Researcher: The target is the tRNA-binding domain of methionine–tRNA ligase from Neisseria meningitidis: DFMKIDMRVAKVLNCEAVEGSTKLLKFDLDFGFEKRIIFSGIAASYPNPAELNGRMVIAVANFAPRKMAKFGVSEGMILSAATADGKLKLLDVDAGAQPGDKVG

The starting binder is an antibody Fv: VH: QVQLVQSGAEVKKPGASVKVSCKASGYTFTDYFMHWVRQAPGQGLEWMGYIDPENGDTKYHQNFKDRVTMTRDTSISTAYMELSRLRSDDTAVYYCARSESDDPTLSEFDYWGQGTTVTVSS VL: DIVMSQSPSSLSASVGDRVTITCKSSQSIFFFQFALDLLAWYQQKPGKSPKLLIYWADLLESGVPDRFSGSGSGTDFTLTISSLQPEDFATYYCQQYYSGYTFGQGTKLEIK

Backbone model:
């Protein structure tokens, strides 16, 4: 049963590394209509994750929450591009977009 | 204190069936999928299938689909695996193993039972 | 099924040695929703059930000593034991859980 994907602009309120993992980042996101925690394994692309604070990203808002082992519940998916060199890079959002804006 | 305790060793003849039990304690039985994995003597691990203990839904590996039945009894927190039409190459240790409940394709096996030796010989 | 190939099939080492075991999948096991590889490592001692060591390629299970580490991505993965202890002599298995469940053939680590 495939659901329509609800993609939104979200603002990174905080991003930090996860102790014990060289890959996992924890994102505090503002979706405008609510705030969420999302985990993503993109640490290799962002070795100083605090530099992502304040950044606008694109995230899926209508996935079921997923338990991420001992770290808590992940409440969505942050979109990234897999570049030709094998890295995962976040998608940029143009100036003027706000948390909660639909992406289509 | 998660613990999975399996039933004792079985000796069977070809053509018979065996039913192995796995009793769970230390957690909410219906919150986690239960998997069955076997290991023939001197060999590696072979996944057989899973059951969602909340609703009884199962998925079996193609190699076992015609001969395996997985069930559970939530009142005693116990999962069962029955393998029919046994052959000598079904001789193995059979393990139950727990995984995260909300999508079995995304979960590793964090706790295992002690194993049940099934010997099939004529 | 996704085939998991481990290397070496066996090795001998001494207490205190650094050991590296590799695992290769026949296709990528990278799951985009998490941006993580769905790979686990298990330790099995003779007569005992497997014990989970590492999941998502590099996260240690609770209670596992930090001399164990995992690395790799896509199709190529590594388990490292930085300084072998006597209790580490065992057989090690990798496992993918991206599509169904398959295990590597195992790597037997013996005392030299």
């Amino acid at each position: 049963d495939f659901m329509k994907i609800d993609m939104r602009v979200a603002k990174v309120l905080n991003c930090e590394a996860v102790e014990g993992s060289t890959k996992l980042l924890k994102f505090d996101l503002d979706f405008g209509f609510e705030k969420r925690i999302i985990f993503s394994g993109i640490a290799a692309s962002y070795p100083n994750p605090a530099e992502l604070n304040g950044r606008m990203v694109i995230a899926v808002a209508n996935f079921a929450p997923r338990k991420m082992a001992k770290f808590g519940v992940s409440e969505g998916m942050i979109l990234s591009a897999a570049t030709a060199d094998g890295k995962l890079k976040l998608l940029d959002v143009d100036a003027g977009a706000q948390p909660g804006d639909k992406v289509g | 204190q998660v613990q999975l305790v399996q039933s004792g060793a079985e000796v069977k003849k070809p053509g018979a069936s065996v039913k192995v039990s796995c009793k769970a304690s230390g957690y909410t039985f219906t919150d986690y999928f239960m998997h069955w994995v076997r290991q023939a003597p001197g060999q590696g691990l072979e996944w057989m299938g899973y059951i969602d203990p909340e609703n009884g839904d199962t998925k079996y590996h193609q190699n076992f689909k015609d001969r395996v039945t997985m069930t559970r009894d939530t009142s005693i927190s116990t999962a069962y695996m029955e393998l029919s039409r046994l052959r000598s190459d079904d001789t193995a240790v059979y393990y139950c193993a727990r995984s995260e409940s909300d999508d079995p394709t995304l979960s590793e096996f964090d706790y295992w039972g002690q194993g049940t030796t099934v010997t099939v010989s004529s | 099924d996704i085939v998991m190939s481990q290397s070496p099939s066996s090795l001998s080492a001494s207490v205190g040695d650094r050991v590296t075991i590799t695992c290769k999948s026949s296709q990528s096991i990278f799951f985009f929703q998490f941006a993580l590889d769905l790979l686990a490592w298990y330790q099995q001692k003779p007569g005992k059930s497997p014990k989970l060591l590492i999941y998502w390629a590099d996260l240690l299970e609770s209670g596992v000593p930090d001399r164990f580490s995992g690395s790799g991505s896509g199709t190529d993965f590594t388990l490292t034991i930085s300084s072998l202890q006597p209790e580490d002599f065992a057989t090690y298995y990798c496992q993918q859980y991206y599509s169904g469940y398959t295990f590597g053939q195992g790597t037997k680590l013996e005392i030299k």

Modeller: Every structure and binding effect discussed here is computed, and none is measured.

Researcher: Numbering sequentially along each chain, were the binder to carry light Q33E, how would it fare against the starting design?

Modeller: Likely worse. Light Q33, in CDR-L1, rests against target F63 and M77. Glutamate keeps only M77, and heavy L106 also loses touch with target R66. A charge is probably harder to accommodate than a neutral amide beside these nonpolar residues. Glutamine stays.

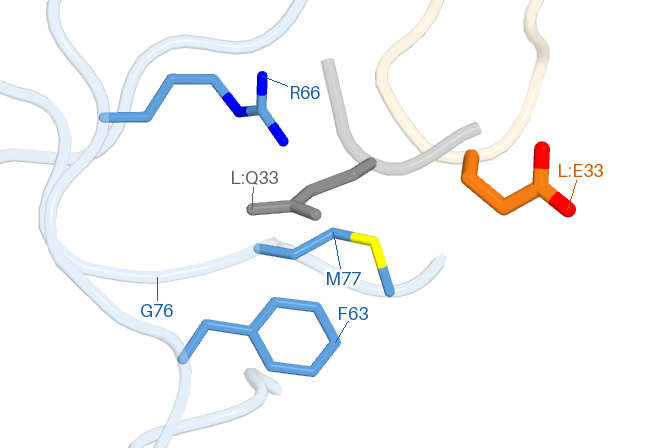
Light Q33E near target F63, R66 and M77, with the old side chain gray, the new one orange and target residues blue. Dashes in these pictures mark polar contacts in a single prediction; the description keeps to bonds found in a majority of the models.

Researcher: Is it a worse binder after light F34I?

Modeller: No, it is predicted to bind better, and this design becomes the current lead. Either CDR-L1 residue makes a backbone-to-backbone hydrogen bond with target G41 and lies against target M68, though isoleucine gives up the ring's contact with target R66. The contacts alone don't explain the gain; the smaller, branched side chain may fit more easily.

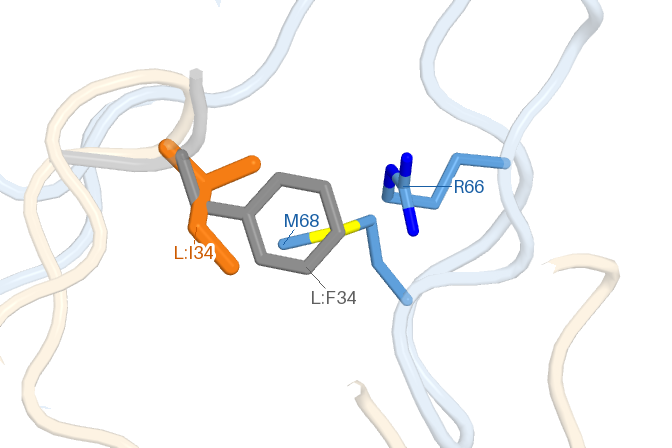
Light F34I beside target R66 and M68.

Researcher: Light L59Q: keep or toss?

Modeller: Keep; predicted binding improves, so it joins the current lead. In CDR-L2, leucine touches target G20, S21 and F71. Glutamine still meets S21 and F71, and now hydrogen-bonds to the G20 backbone. Its amide seems to suit a loop offering a polar partner that leucine cannot use.

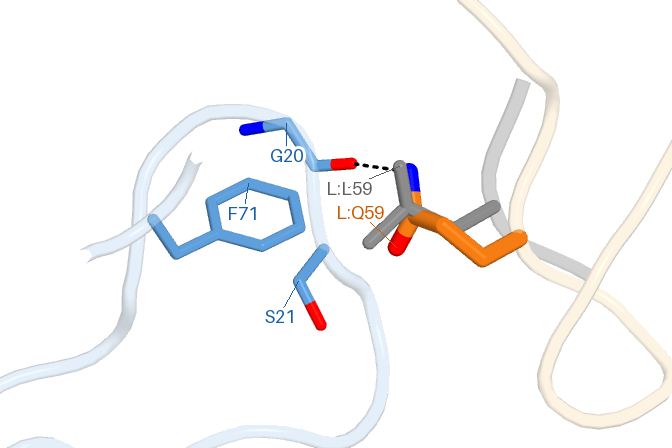
Light L59Q with target G20, S21 and F71.

Researcher: Does heavy D102N reduce affinity for the target?

Modeller: No, predicted affinity seems steady. This CDR-H3 aspartate only grazes target P65, whereas asparagine hydrogen-bonds to its backbone. The amide supplies a donor that the carboxylate lacks, but that brings no clear benefit here, and the current lead is unchanged.

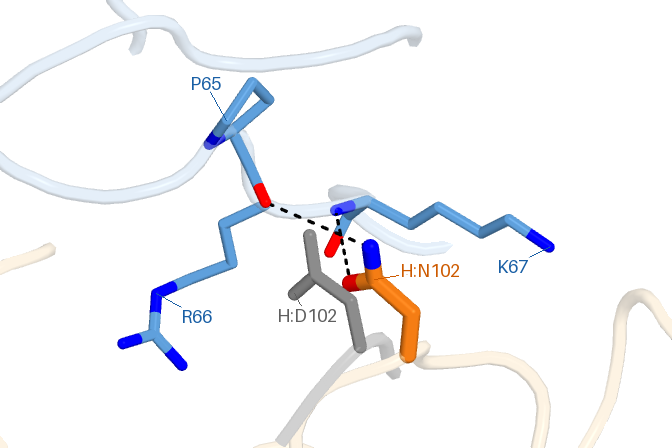
Heavy D102N near target P65, R66 and K67.

Researcher: What happens to binding with light Q59Y?

Modeller: It is predicted to deteriorate sharply. Tyrosine lies against target G20, S21 and F71 but lacks glutamine's hydrogen bond to the G20 backbone. Light F32 also loses contact with target A82. A bulky ring appears a poor substitute for a well-placed amide, so glutamine remains.

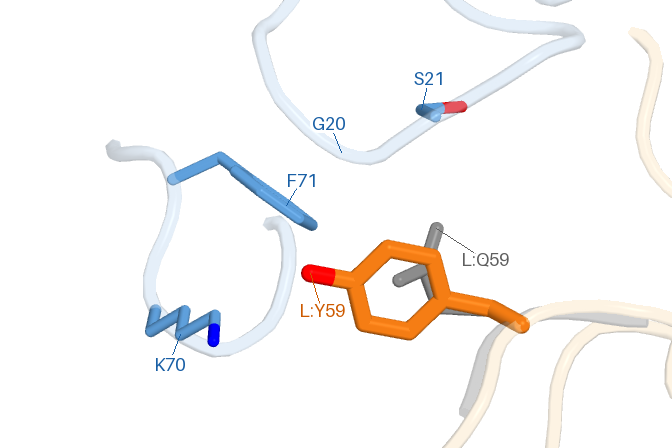
Light Q59Y with target G20, S21, K70 and F71.

Researcher: How would a design carrying light F31I fare against the current lead?

Modeller: Likely worse, so it is set aside. The CDR-L1 phenylalanine leans on target R66, while isoleucine finds no lasting contact. An aromatic face can interact favorably with arginine's positive charge, which may be why being hydrophobic is not enough here.

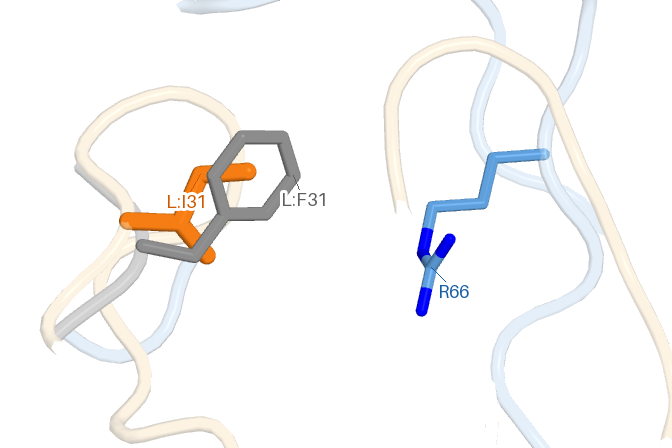
Light F31I and target R66.

Researcher: Is the binder worse than the current lead after light F30Y and light F32G together?

Modeller: Yes, it is predicted to bind far worse, and neither is kept. In CDR-L1, F30 covers target L88, and F32 covers target A82 and L88. Tyrosine merely brushes L88, and glycine has only a faint contact with target M77. Uncovering this hydrophobic patch is a plausible cause, though the mutations' separate effects are unknown.

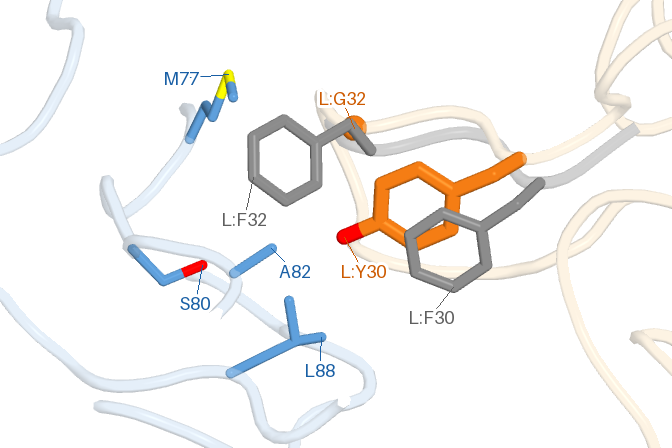
Light F30Y and F32G near target M77, S80, A82 and L88.

Researcher: Heavy E100W with light Q59V: keep or toss?

Modeller: Toss; computed binding worsens greatly. In CDR-H3, glutamate touches target A69, whereas tryptophan meets target K67. Valine retains target S21 and F71 but cannot make glutamine's hydrogen bond to target G20. Elsewhere, heavy T105 and light Q33 gain hydrogen bonds to target R66 and heavy L106 reaches K67, but the salt bridge from light D58 to target K23 disappears. The lost polar links may outweigh the gains, although neither mutation can be blamed alone.

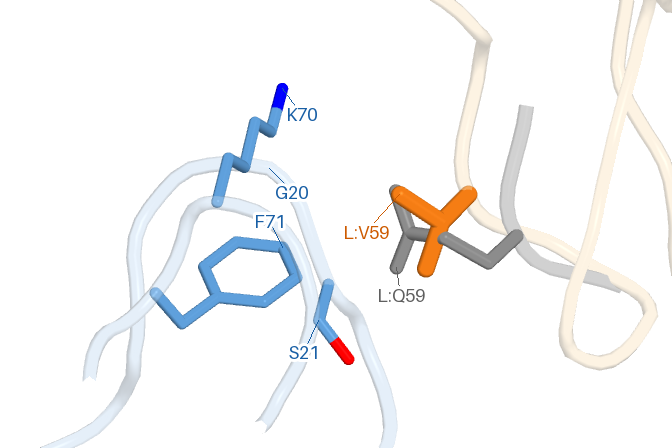
Light Q59V with target G20, S21, K70 and F71.

Researcher: Does pairing heavy S101Q with heavy D102N reduce affinity?

Modeller: No, predicted affinity increases, and both CDR-H3 mutations enter the current lead. Serine skims target R66, and glutamine has no stable target contact. Asparagine, however, trades aspartate's glancing contact with target P65 for a seat against target R66 and K67, hydrogen-bonding to the K67 backbone. R66 also gains hydrogen bonds with heavy T105 and L106, the latter a backbone bond, and contact with light I34. Since D102N alone is about neutral, S101Q seems to matter, perhaps by reshaping the loop. Whether it would help without D102N is unknown.

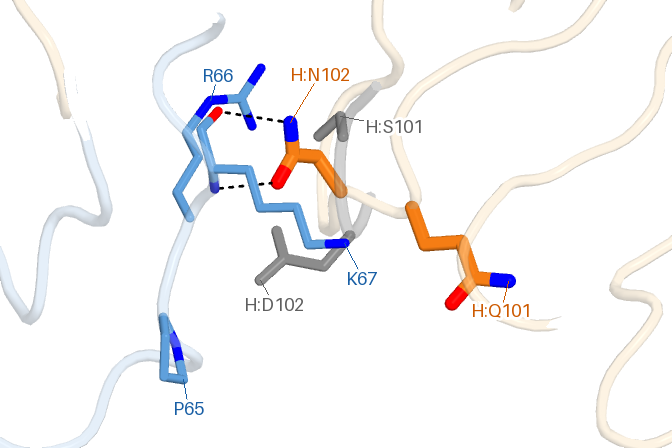
Heavy S101Q and D102N beside target P65, R66 and K67.

Researcher: What happens when the binder carries light L38Y?

Modeller: Binding is expected to deteriorate badly, so leucine stays. This CDR-L1 residue hardly reaches target R66, while tyrosine presses against it and forms a hydrogen bond. Light W56 also gains a backbone hydrogen bond with target K23. Yet light F31 loses R66 and light L36 loses target G41, suggesting that the larger ring makes its contacts at its neighbors' expense.

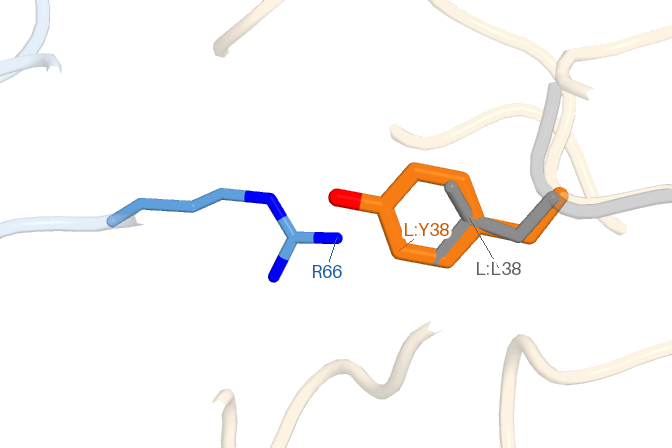
Light L38Y and target R66.

Researcher: Were the binder to carry heavy S107T, how would it compare?

Modeller: Likely on par with the current lead, which keeps serine. Both small hydroxyl side chains in CDR-H3 just graze target R66, so the extra methyl probably has little to engage. The backbone hydrogen bond between heavy D31 and target K67 goes, without evident cost.

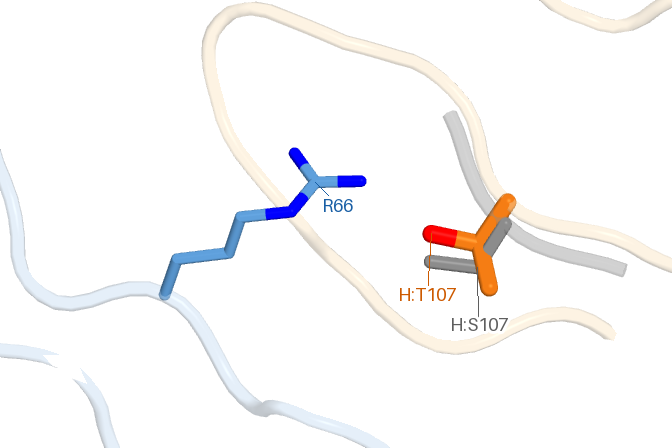
Heavy S107T near target R66.

Researcher: Is it a worse binder after heavy E100D?

Modeller: No, it is predicted to bind about the same. Both acids lie against target K67, so this CDR-H3 position seems to tolerate a shorter side chain of the same charge. Light L36 loses contact with target L24, with no clear penalty. The current lead retains glutamate.

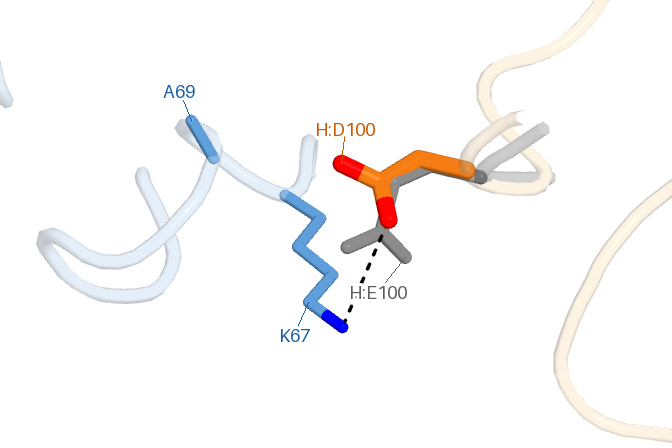
Heavy E100D with target K67 and A69.

Researcher: Light W56V: keep or toss, binding-wise?

Modeller: Toss; modelled binding is much worse. The CDR-L2 tryptophan spans target L24, M68, A69 and F71, while valine holds no consistent contact. Light F32 also loses target A82, light L36 loses target G41, and heavy D31 loses its backbone hydrogen bond with target K67. Valine is presumably too small to cover this broad nonpolar surface, and losing that anchor may unsettle other loops.

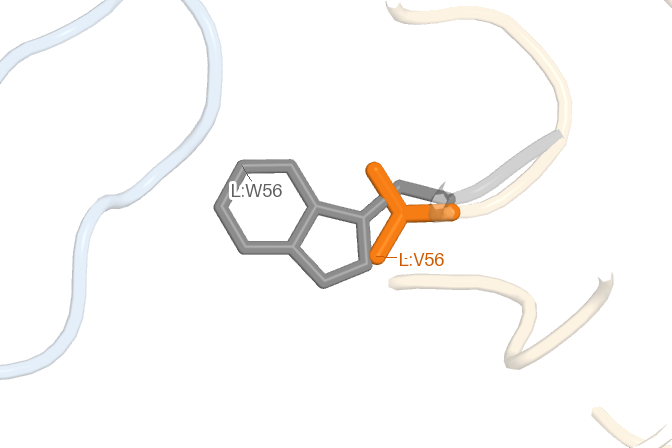
Light W56V, with the old binder laid onto the new pose.

Researcher: Does light L36H reduce affinity?

Modeller: Yes, predicted affinity falls steeply, and leucine is retained. From CDR-L1, it nestles against target K23, L24 and G41. The histidine design cannot be placed reliably on the target, so its contacts are unknown. A polar, rigid ring may be ill suited to a spot lined by leucine and the hydrocarbon stem of lysine.

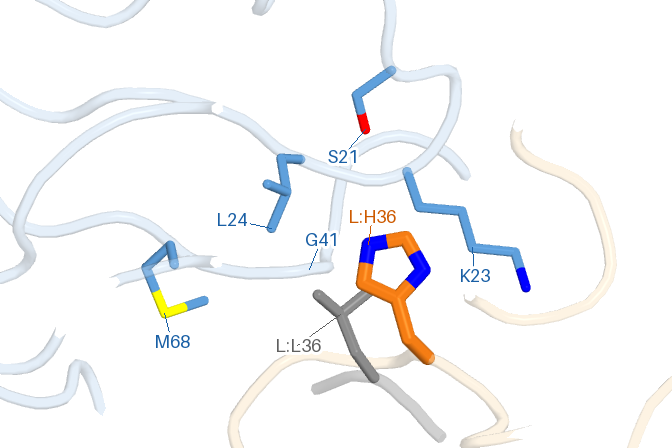
Light L36H with target K23, L24, G41 and nearby residues.

Researcher: What happens to binding with light I34F, restoring the starting residue?

Modeller: It is predicted to deteriorate greatly, so isoleucine stays. Both residues touch target R66 and M68 and share the backbone hydrogen bond with target G41. The differences lie elsewhere: light F31 loses R66, and light L36 loses target L24 and G41, although light Q59 gains contact and a hydrogen bond with target S21. The ring may crowd CDR-L1, consistent with the earlier preference for isoleucine.

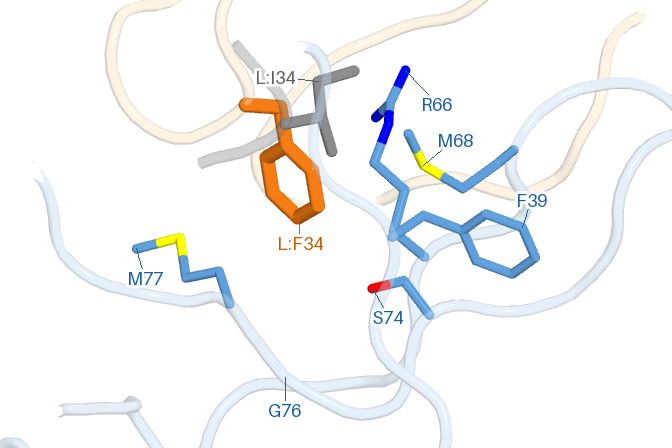
Light I34F among target residues including F39, R66, M68 and M77.

Researcher: How would heavy E100K with light D58T fare against the current lead?

Modeller: Likely far worse, and neither is carried forward. Heavy E100 lies against target K67, whereas lysine only brushes target A69. In CDR-L2, threonine still touches target K23 but lacks aspartate's salt bridge. The backbone hydrogen bonds of heavy D31 with K67 and heavy L106 with target R66 also go, as does light I34's contact with R66. Removing acids and adding positive charge probably suits this basic surface poorly, but each mutation's share is unresolved.

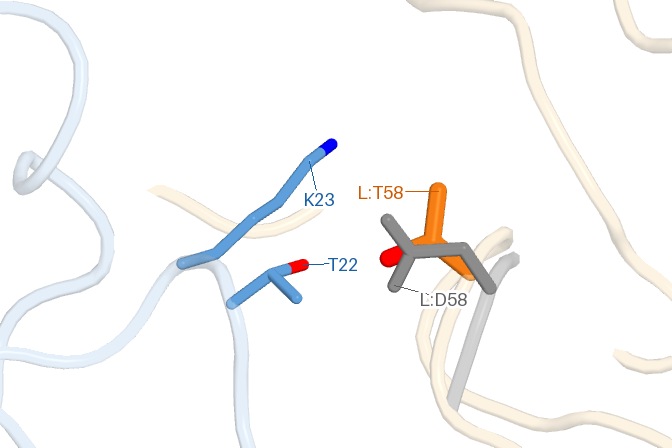
Light D58T beside target T22 and K23.

Researcher: Is the binder worse after heavy D31Q?

Modeller: No, computed binding is about the same, and the current lead stands. Either CDR-H1 residue makes the backbone hydrogen bond with target K67, which may explain why the swap matters little. Light F31 loses contact with target R66, here without a clear effect.

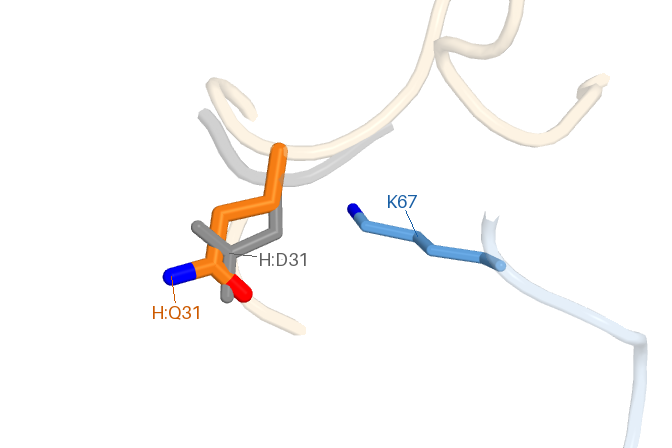
Heavy D31Q and target K67.

Researcher: Heavy E108Y: keep or toss?

Modeller: Toss; predicted binding worsens. Glutamate and tyrosine alike scarcely reach target A69, so the effect is probably indirect, through a shift in CDR-H3. Heavy D31 and E100 lose their contacts with target K67, and heavy N102 comes away from target R66. A new salt bridge from heavy D103 to R66 and a hydrogen bond from light D58 to target T22 apparently fail to compensate.

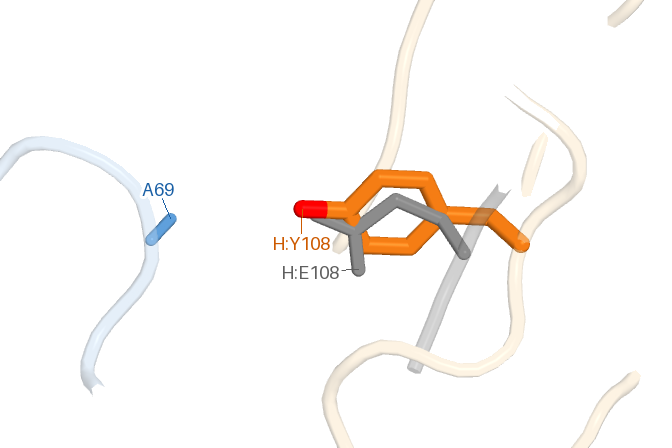
Heavy E108Y near target A69.

Researcher: Which design is best overall?

Modeller: The one carrying light F34I, light L59Q, heavy S101Q and heavy D102N. It is predicted to bind far better than the start, with a confidently modelled interface. Its sequence is: VH: QVQLVQSGAEVKKPGASVKVSCKASGYTFTDYFMHWVRQAPGQGLEWMGYIDPENGDTKYHQNFKDRVTMTRDTSISTAYMELSRLRSDDTAVYYCARSEQNDPTLSEFDYWGQGTTVTVSS VL: DIVMSQSPSSLSASVGDRVTITCKSSQSIFFFQIALDLLAWYQQKPGKSPKLLIYWADQLESGVPDRFSGSGSGTDFTLTISSLQPEDFATYYCQQYYSGYTFGQGTKLEIK

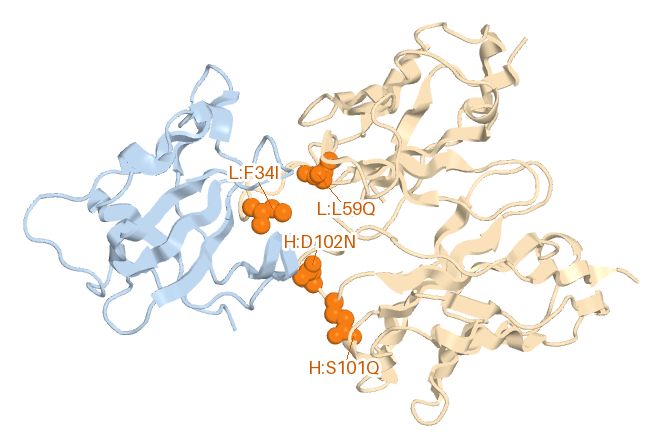
The whole final complex, with the target pale blue, the binder pale orange and side chains that differ from the start as orange spheres.

Researcher: What does this target want from a binder?

Modeller: The predictions favor a closely fitted hydrophobic core from the light chain. That means a broad aromatic at light 56 across target L24, M68, A69 and F71, leucine at light 36, and isoleucine at light 34, whose backbone bonds to target G41. They also favor phenylalanines at light 30 and 32, judged as a pair, over target A82 and L88, and another at light 31 beside target R66.

Around that core, they favor neutral amides at light 33, against target F63 and M77, and at light 59, where glutamine reaches the target G20 backbone. An acid at light 58 facing target K23 looks useful, though that evidence comes from combined mutations. On the heavy chain, Q101 with N102 appears to help CDR-H3 engage target R66 and K67, and glutamate is preferred to tyrosine at 108. Heavy 31, 100 and 107 tolerate modest changes.

The predictions argue against shrinking the aromatic anchors, putting an acid at light 33 or histidine at light 36, and probably against adding positive charge opposite this basic surface. They also disfavor bulky rings at light 34, 38 and 59, where a side chain can touch the target well while contacts elsewhere are lost.